Q: An arginine stands beside a hydrophobic patch on YcgZ, a two-component-system connector protein from Enterobacterales. What does a minibinder need to fit there?

The target sequence: MRQDGFPPDRQAGLSGCFSRVTHPRQTEILGAIAMEILRQDRKITRINVCLKLIARLDAAGDEADAGHLRELIGMLFRK

The starting binder: SPEEIAAIEAAVQPLGRIAAGFSAETLRRDRKQILNLLSLVVEMATGNPDKPPSPSVTRELERETDRAIDAAARRDAQ

Co-folded model of the target and the binder:
Amino acid sequence: MRQDGFPPDRQAGLSGCFSRVTHPRQTEILGAIAMEILRQDRKITRINVCLKLIARLDAAGDEADAGHLRELIGMLFRK
Amino acid sequence: SPEEIAAIEAAVQPLGRIAAGFSAETLRRDRKQILNLLSLVVEMATGNPDKPPSPSVTRELERETDRAIDAAARRDAQ
Repeated sequence: MRQDGFPPDRQAGLSGCFSRVTHPRQTEILGAIAMEILRQDRKITRINVCLKLIARLDAAGDEADAGHLRELIGMLFRK
Repeated sequence: SPEEIAAIEAAVQPLGRIAAGFSAETLRRDRKQILNLLSLVVEMATGNPDKPPSPSVTRELERETDRAIDAAARRDAQ
């Protein structure tokens, strides 16, 4: 009778319900972008970070990085 | 809270990278911009981008930033 809400292991295929910046690659990307912005003597803003993320997505040759970049853009503007 | 601790840990990673890449003088000049980044990372890491970091989280980010600036100053003196 206890319903603990244990998720079955059958949900391994869809993990999109977990959206946050805790993946080490994503924090690394944000750090690199911040360094670029500061070296350009610009303000760190959502728009400026997004512009850097979009530029990296356009140049991405690695689908894993492209996935991280798309997720970061979506989180940045609450899409 | 554990969610806030994880968010601070996420923000500390890019802080370390930034502190390694600039002089202490530059880090002091850009302190406000660095804090803007850390606040943004905390907002993204908590999954609540409409809610700014709490005052206690903000104080912790300021402490980590100042700690990193102090470490950079010691590095530059060598």

A: That arginine is target R46. The binder's second helix runs past it, while the first lies along the target helix carrying E28 and M35. All structures and binding effects here are predictions, so they may be mistaken.

Q: What does the replacement A10Y do? This first-helix alanine only grazes target V21 and T27.

A: Computed binding goes up sharply, making this variant the incumbent, the best design so far and the basis for comparison. Y10 rests against target F18, T22 and T27 and hydrogen-bonds to the T22 backbone. That probably outweighs the lost salt bridge between binder R17 and target E28.

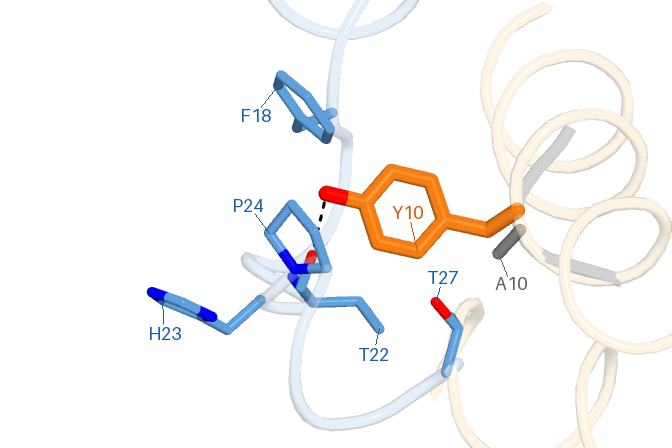
A10Y near target F18, T22 and T27, with the old side chain gray, the new one orange and target residues blue. The close-ups each come from a single predicted structure, whose polar contacts are dashed; only those that persist from model to model count as bonds in the text.

Q: And M44V, where the second helix meets target L30, L72, M75 and L76?

A: It is computed to be strongly unfavorable. No reliable bound structure emerges; valine may be too short to reach into this hydrophobic cluster.

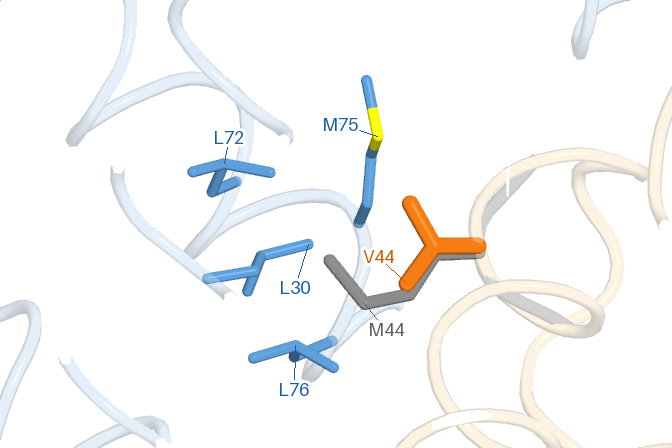
M44V with target L30, L72, M75 and L76.

Q: Binder loop residue F22 lies against target M35, L38 and R39. What about F22D?

A: Computed binding goes down. Aspartate forms a salt bridge with R39, apparently too little compensation for losing the ring's contact with M35 and L38.

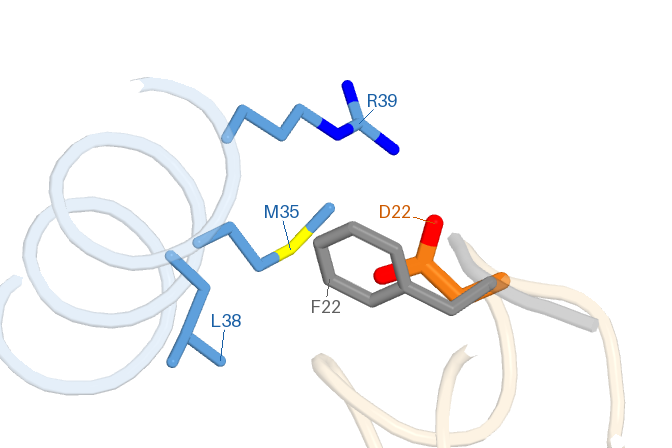
F22D beside target M35, L38 and R39.

Q: How does L40K fare? This second-helix leucine touches target R46, V49 and L76.

A: Computed binding goes down steeply, and the binder's placement becomes uncertain. Lysine would plausibly bring a positive charge into nonpolar surroundings beside the already positive R46.

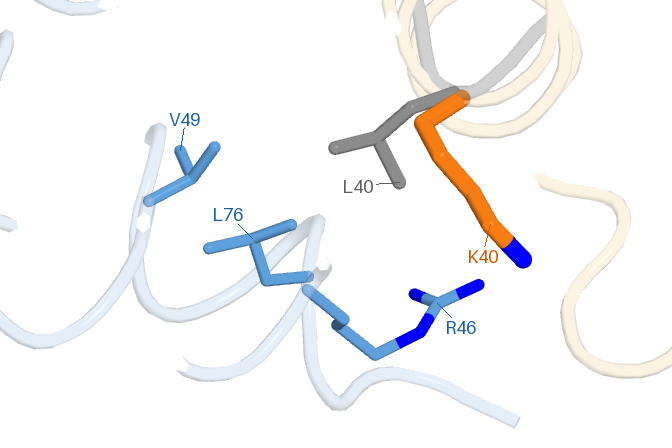
L40K overlaid on the earlier pose, with target R46, V49 and L76.

Q: The backbone of binder G21, ending the first helix, hydrogen-bonds to target R39. What follows from G21P?

A: The replacement is computed to be very unfavorable. There is no dependable pose to inspect, but proline's rigid ring may distort the backbone that makes this bond.

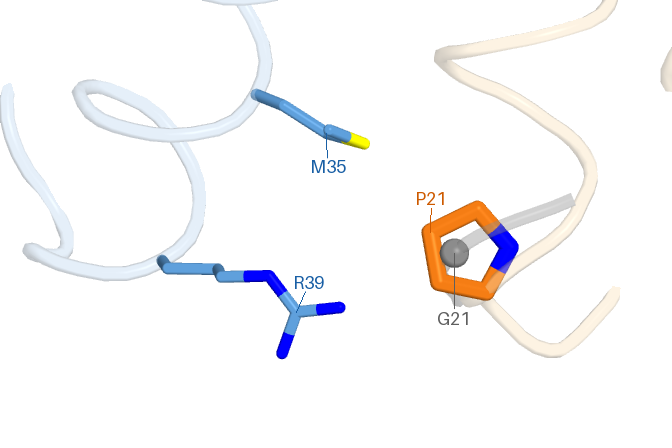
G21P near target M35 and R39.

Q: What of E3Y, early in the first helix, where glutamate just brushes target S15?

A: Computed binding is about level, so the incumbent stays. Y3 meets target L14 and binder Q13 meets target T27, contacts perhaps too peripheral to matter.

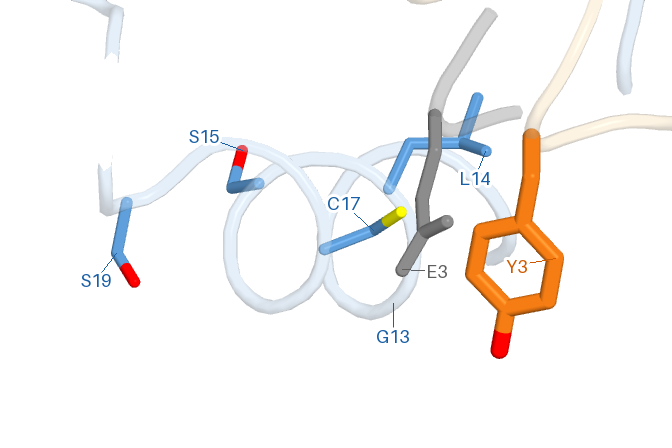
E3Y with target L14, S15 and S19.

Q: Suppose M44S puts serine against target L30, L72, M75 and L76 in place of methionine?

A: Computed binding goes far down, with no trustworthy complex. Like valine, serine lacks methionine's nonpolar reach, which likely leaves the cluster unfilled.

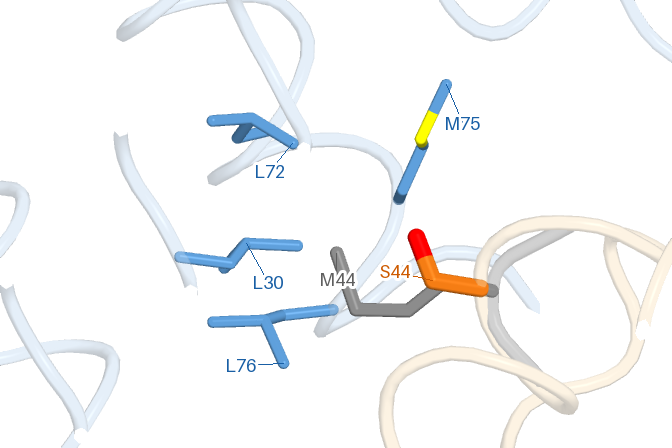
M44S overlaid on the earlier pose, among target L30, L72, M75 and L76.

Q: L40I swaps the leucine touching target R46, V49 and L76 for its isomer. Does that register?

A: It is computed to be favorable, and the incumbent now carries A10Y and L40I. I40 lies against target T45 and R46, binder Q13 reaches target T27, and binder R17 regains its salt bridge to target E28. Branching nearer the backbone may seat the helix better while keeping the position uncharged.

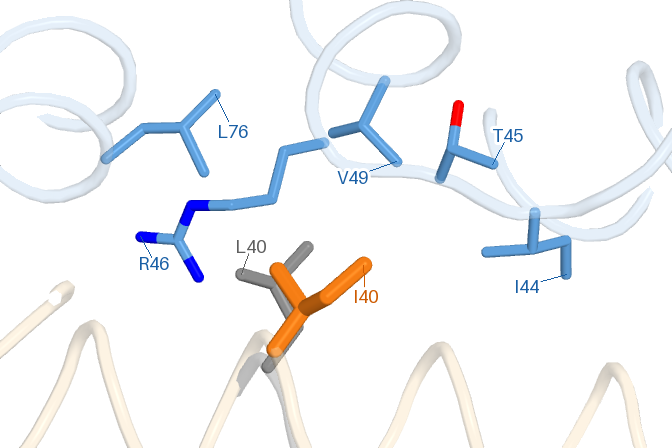
L40I with target T45, R46, V49 and L76.

Q: What about D30F, L37Y and I40D together? On the second helix, D30 touches target L38, L37 touches target A34 and I44, and I40 touches target T45 and R46.

A: The combination is computed to be highly unfavorable, and the pose is unresolved. Tyrosine could crowd the interface, and aspartate could be costly to bury, but the blame cannot be divided.

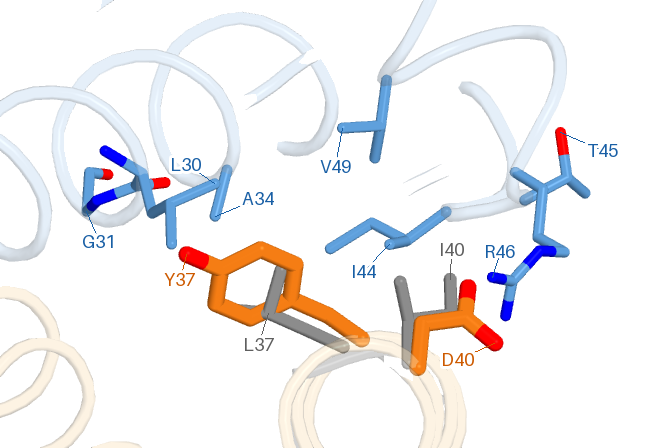
L37Y and I40D overlaid on the earlier pose, near target A34, I44, T45 and R46.

Q: First-helix P14 sits against target T27 and L30. How does P14V compare?

A: Computed binding goes down. Valine touches the same residues, so the contacts do not explain the loss.

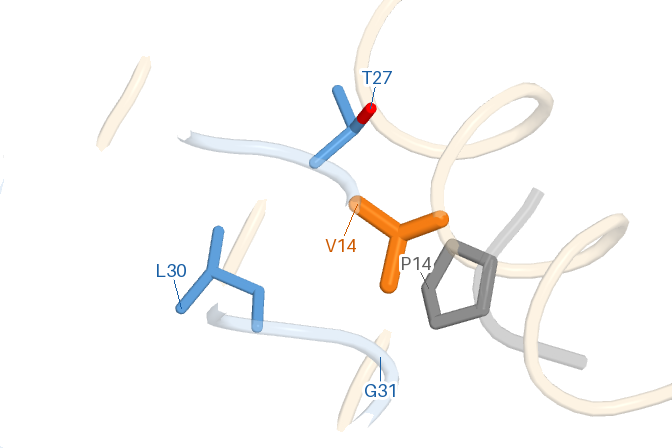
P14V beside target T27, L30 and G31.

Q: And R17V? This first-helix arginine lies across target E28, G31 and M35, pairing with E28's charge.

A: Computed binding hardly moves, and the incumbent keeps R17. V17 retains only the G31 contact, while binder I18 also meets G31 and binder M44 gains a backbone hydrogen bond with target R78. Either these compensate or the salt bridge contributes little.

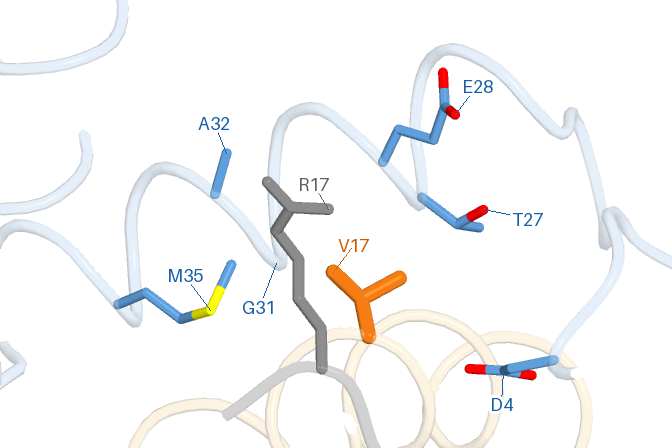
R17V with target E28, G31 and M35.

Q: What happens with L37M, at the leucine contacting target A34 and I44?

A: It is computed to be roughly neutral and is not carried forward. Methionine keeps those neighbors and adds target L30 and V49, but ordering its flexible chain may cancel the benefit.

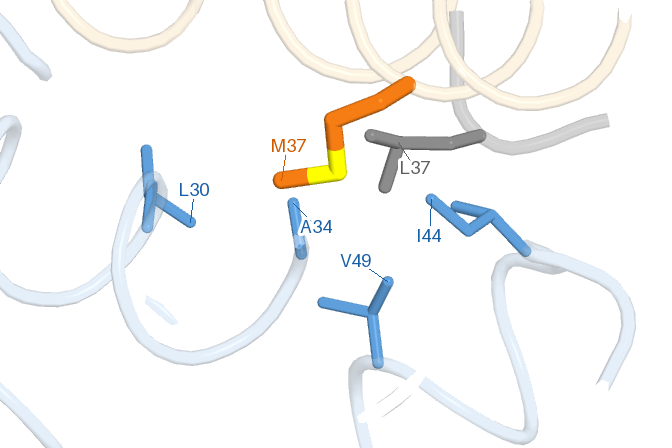
L37M among target L30, A34, I44 and V49.

Q: Consider F22Y, D30F and M44E at once. Binder F22 covers target M35, L38 and R39, D30 meets target L38, and M44 meets target L72, M75 and L76.

A: Computed binding goes down heavily, leaving no credible pose. A charge in the hydrophobic cluster is a likely cause, given the other M44 variants, although none of these replacements is isolated.

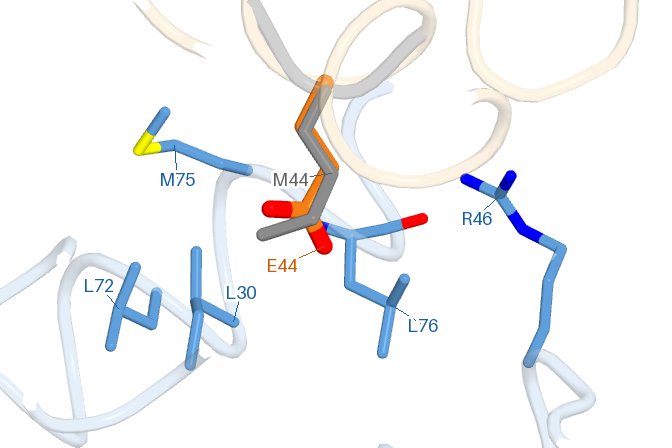
M44E overlaid on the earlier pose, with target L72, M75 and L76.

Q: How about Y10A, R17V and D50G? Binder Y10 now touches target T22 and T27, R17 touches target E28, G31 and M35, and loop residue D50 skims target K79.

A: Together they are computed to be favorable, and all three enter the incumbent. A10 contacts target V21, V17 contacts target G31, and G50 grazes target R46. Binder N36 gains target I44 and binder P49 gains target F77, while binder E43 loses its salt bridge to R46. Glycine may let the loop settle closer. Still, R17V alone is neutral and tyrosine beats alanine in the starting design, so the effects may depend on one another.

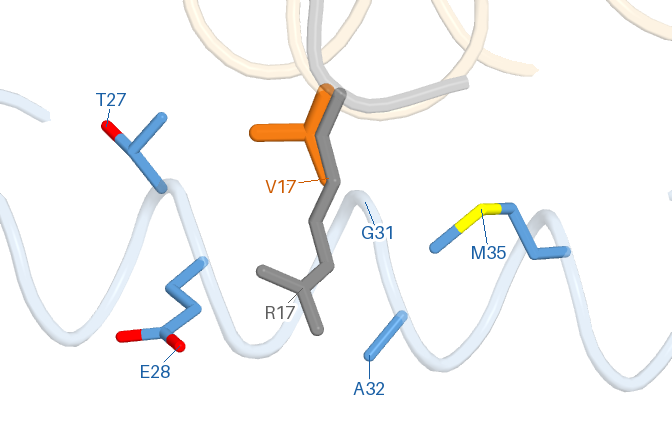
R17V near target E28, G31 and M35.

Q: Second-helix Q33 fits against target L38, K43 and I44 and hydrogen-bonds to the I44 backbone. What does Q33W do?

A: Computed binding goes down a long way, and the binder cannot be placed reliably. Tryptophan is probably too bulky here and unable to reproduce glutamine's hydrogen bond.

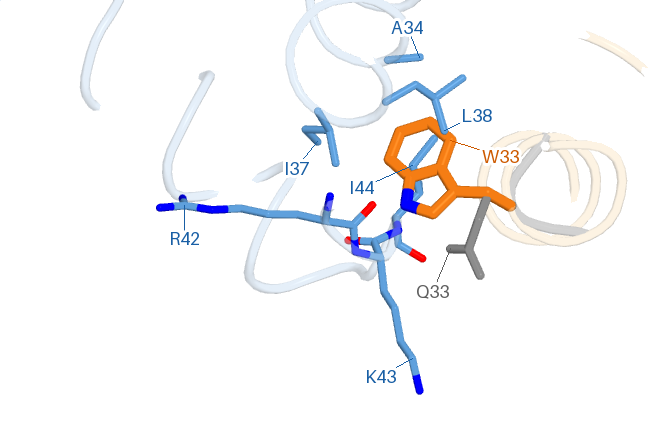
Q33W overlaid on the earlier pose, beside target L38, K43 and I44.

Q: And I5R, at a first-helix position with no consistent target contact?

A: Computed binding is essentially unchanged, as is the incumbent. Arginine finds no lasting partner either, presumably because it lies away from the interface.

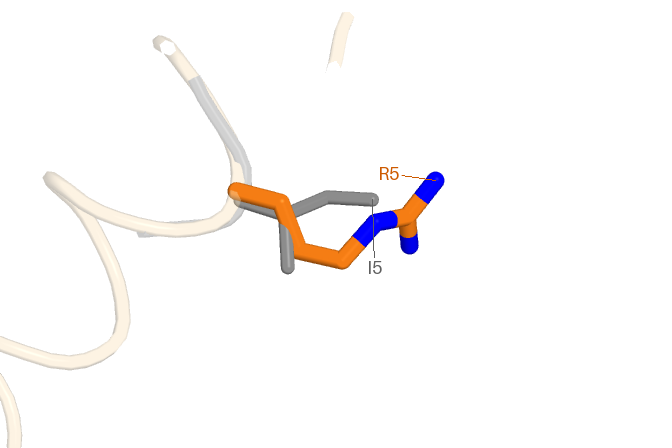
I5R, with no target residue close enough to draw.

Q: Binder loop residue P49 rests on target F77, R78 and K79. What comes of P49A?

A: It is computed to be about neutral, so proline stays. Alanine loses K79 but keeps F77 and R78, adding a backbone-to-backbone hydrogen bond with R78, and binder E43 pairs with target R46 again. These changes may balance out.

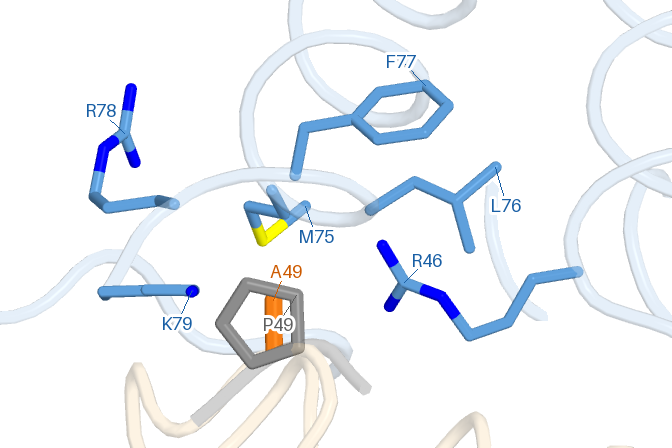
P49A with target F77, R78 and K79.

Q: Which design ranks highest overall?

A: The incumbent carrying R17V, L40I and D50G, with position 10 back to alanine. Its computed binding is far above the start's, and its interface is modelled with confidence.

Its sequence: SPEEIAAIEAAVQPLGVIAAGFSAETLRRDRKQILNLLSIVVEMATGNPGKPPSPSVTRELERETDRAIDAAARRDAQ

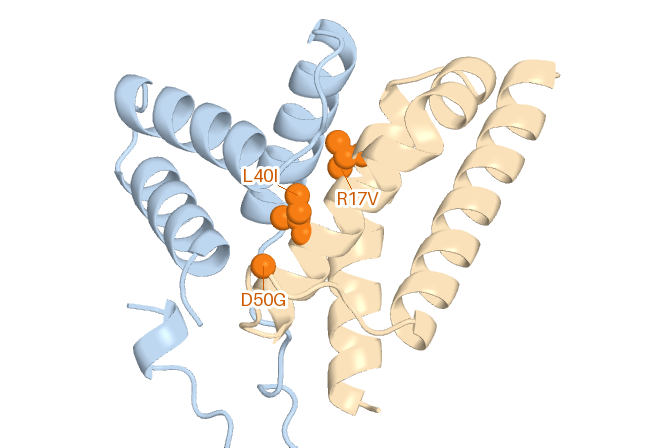
The whole complex, with the target pale blue, the binder pale orange, and R17V, L40I and D50G as orange spheres.

Q: So what does this target want from a binder?

A: The predictions favor a mostly nonpolar, closely fitted face. On the binder's second helix, that means a long hydrophobic M44 for target L72, M75 and L76, isoleucine at 40 against target T45 and R46, leucine or methionine at 37, and Q33 bonding to the target's I44 backbone. Elsewhere on the binder, they favor aromatic F22 over target M35, L38 and R39, glycine at 21 and proline at 14.

Binder positions 3, 5, 17 and 49 tolerate the replacements seen here. Tyrosine at 10 helps the starting design, yet alanine serves alongside V17 and G50. The predictions argue against shortening M44, putting charge at 40, proline at 21 or bulk at 33, and trading F22's hydrophobic contact for a salt bridge.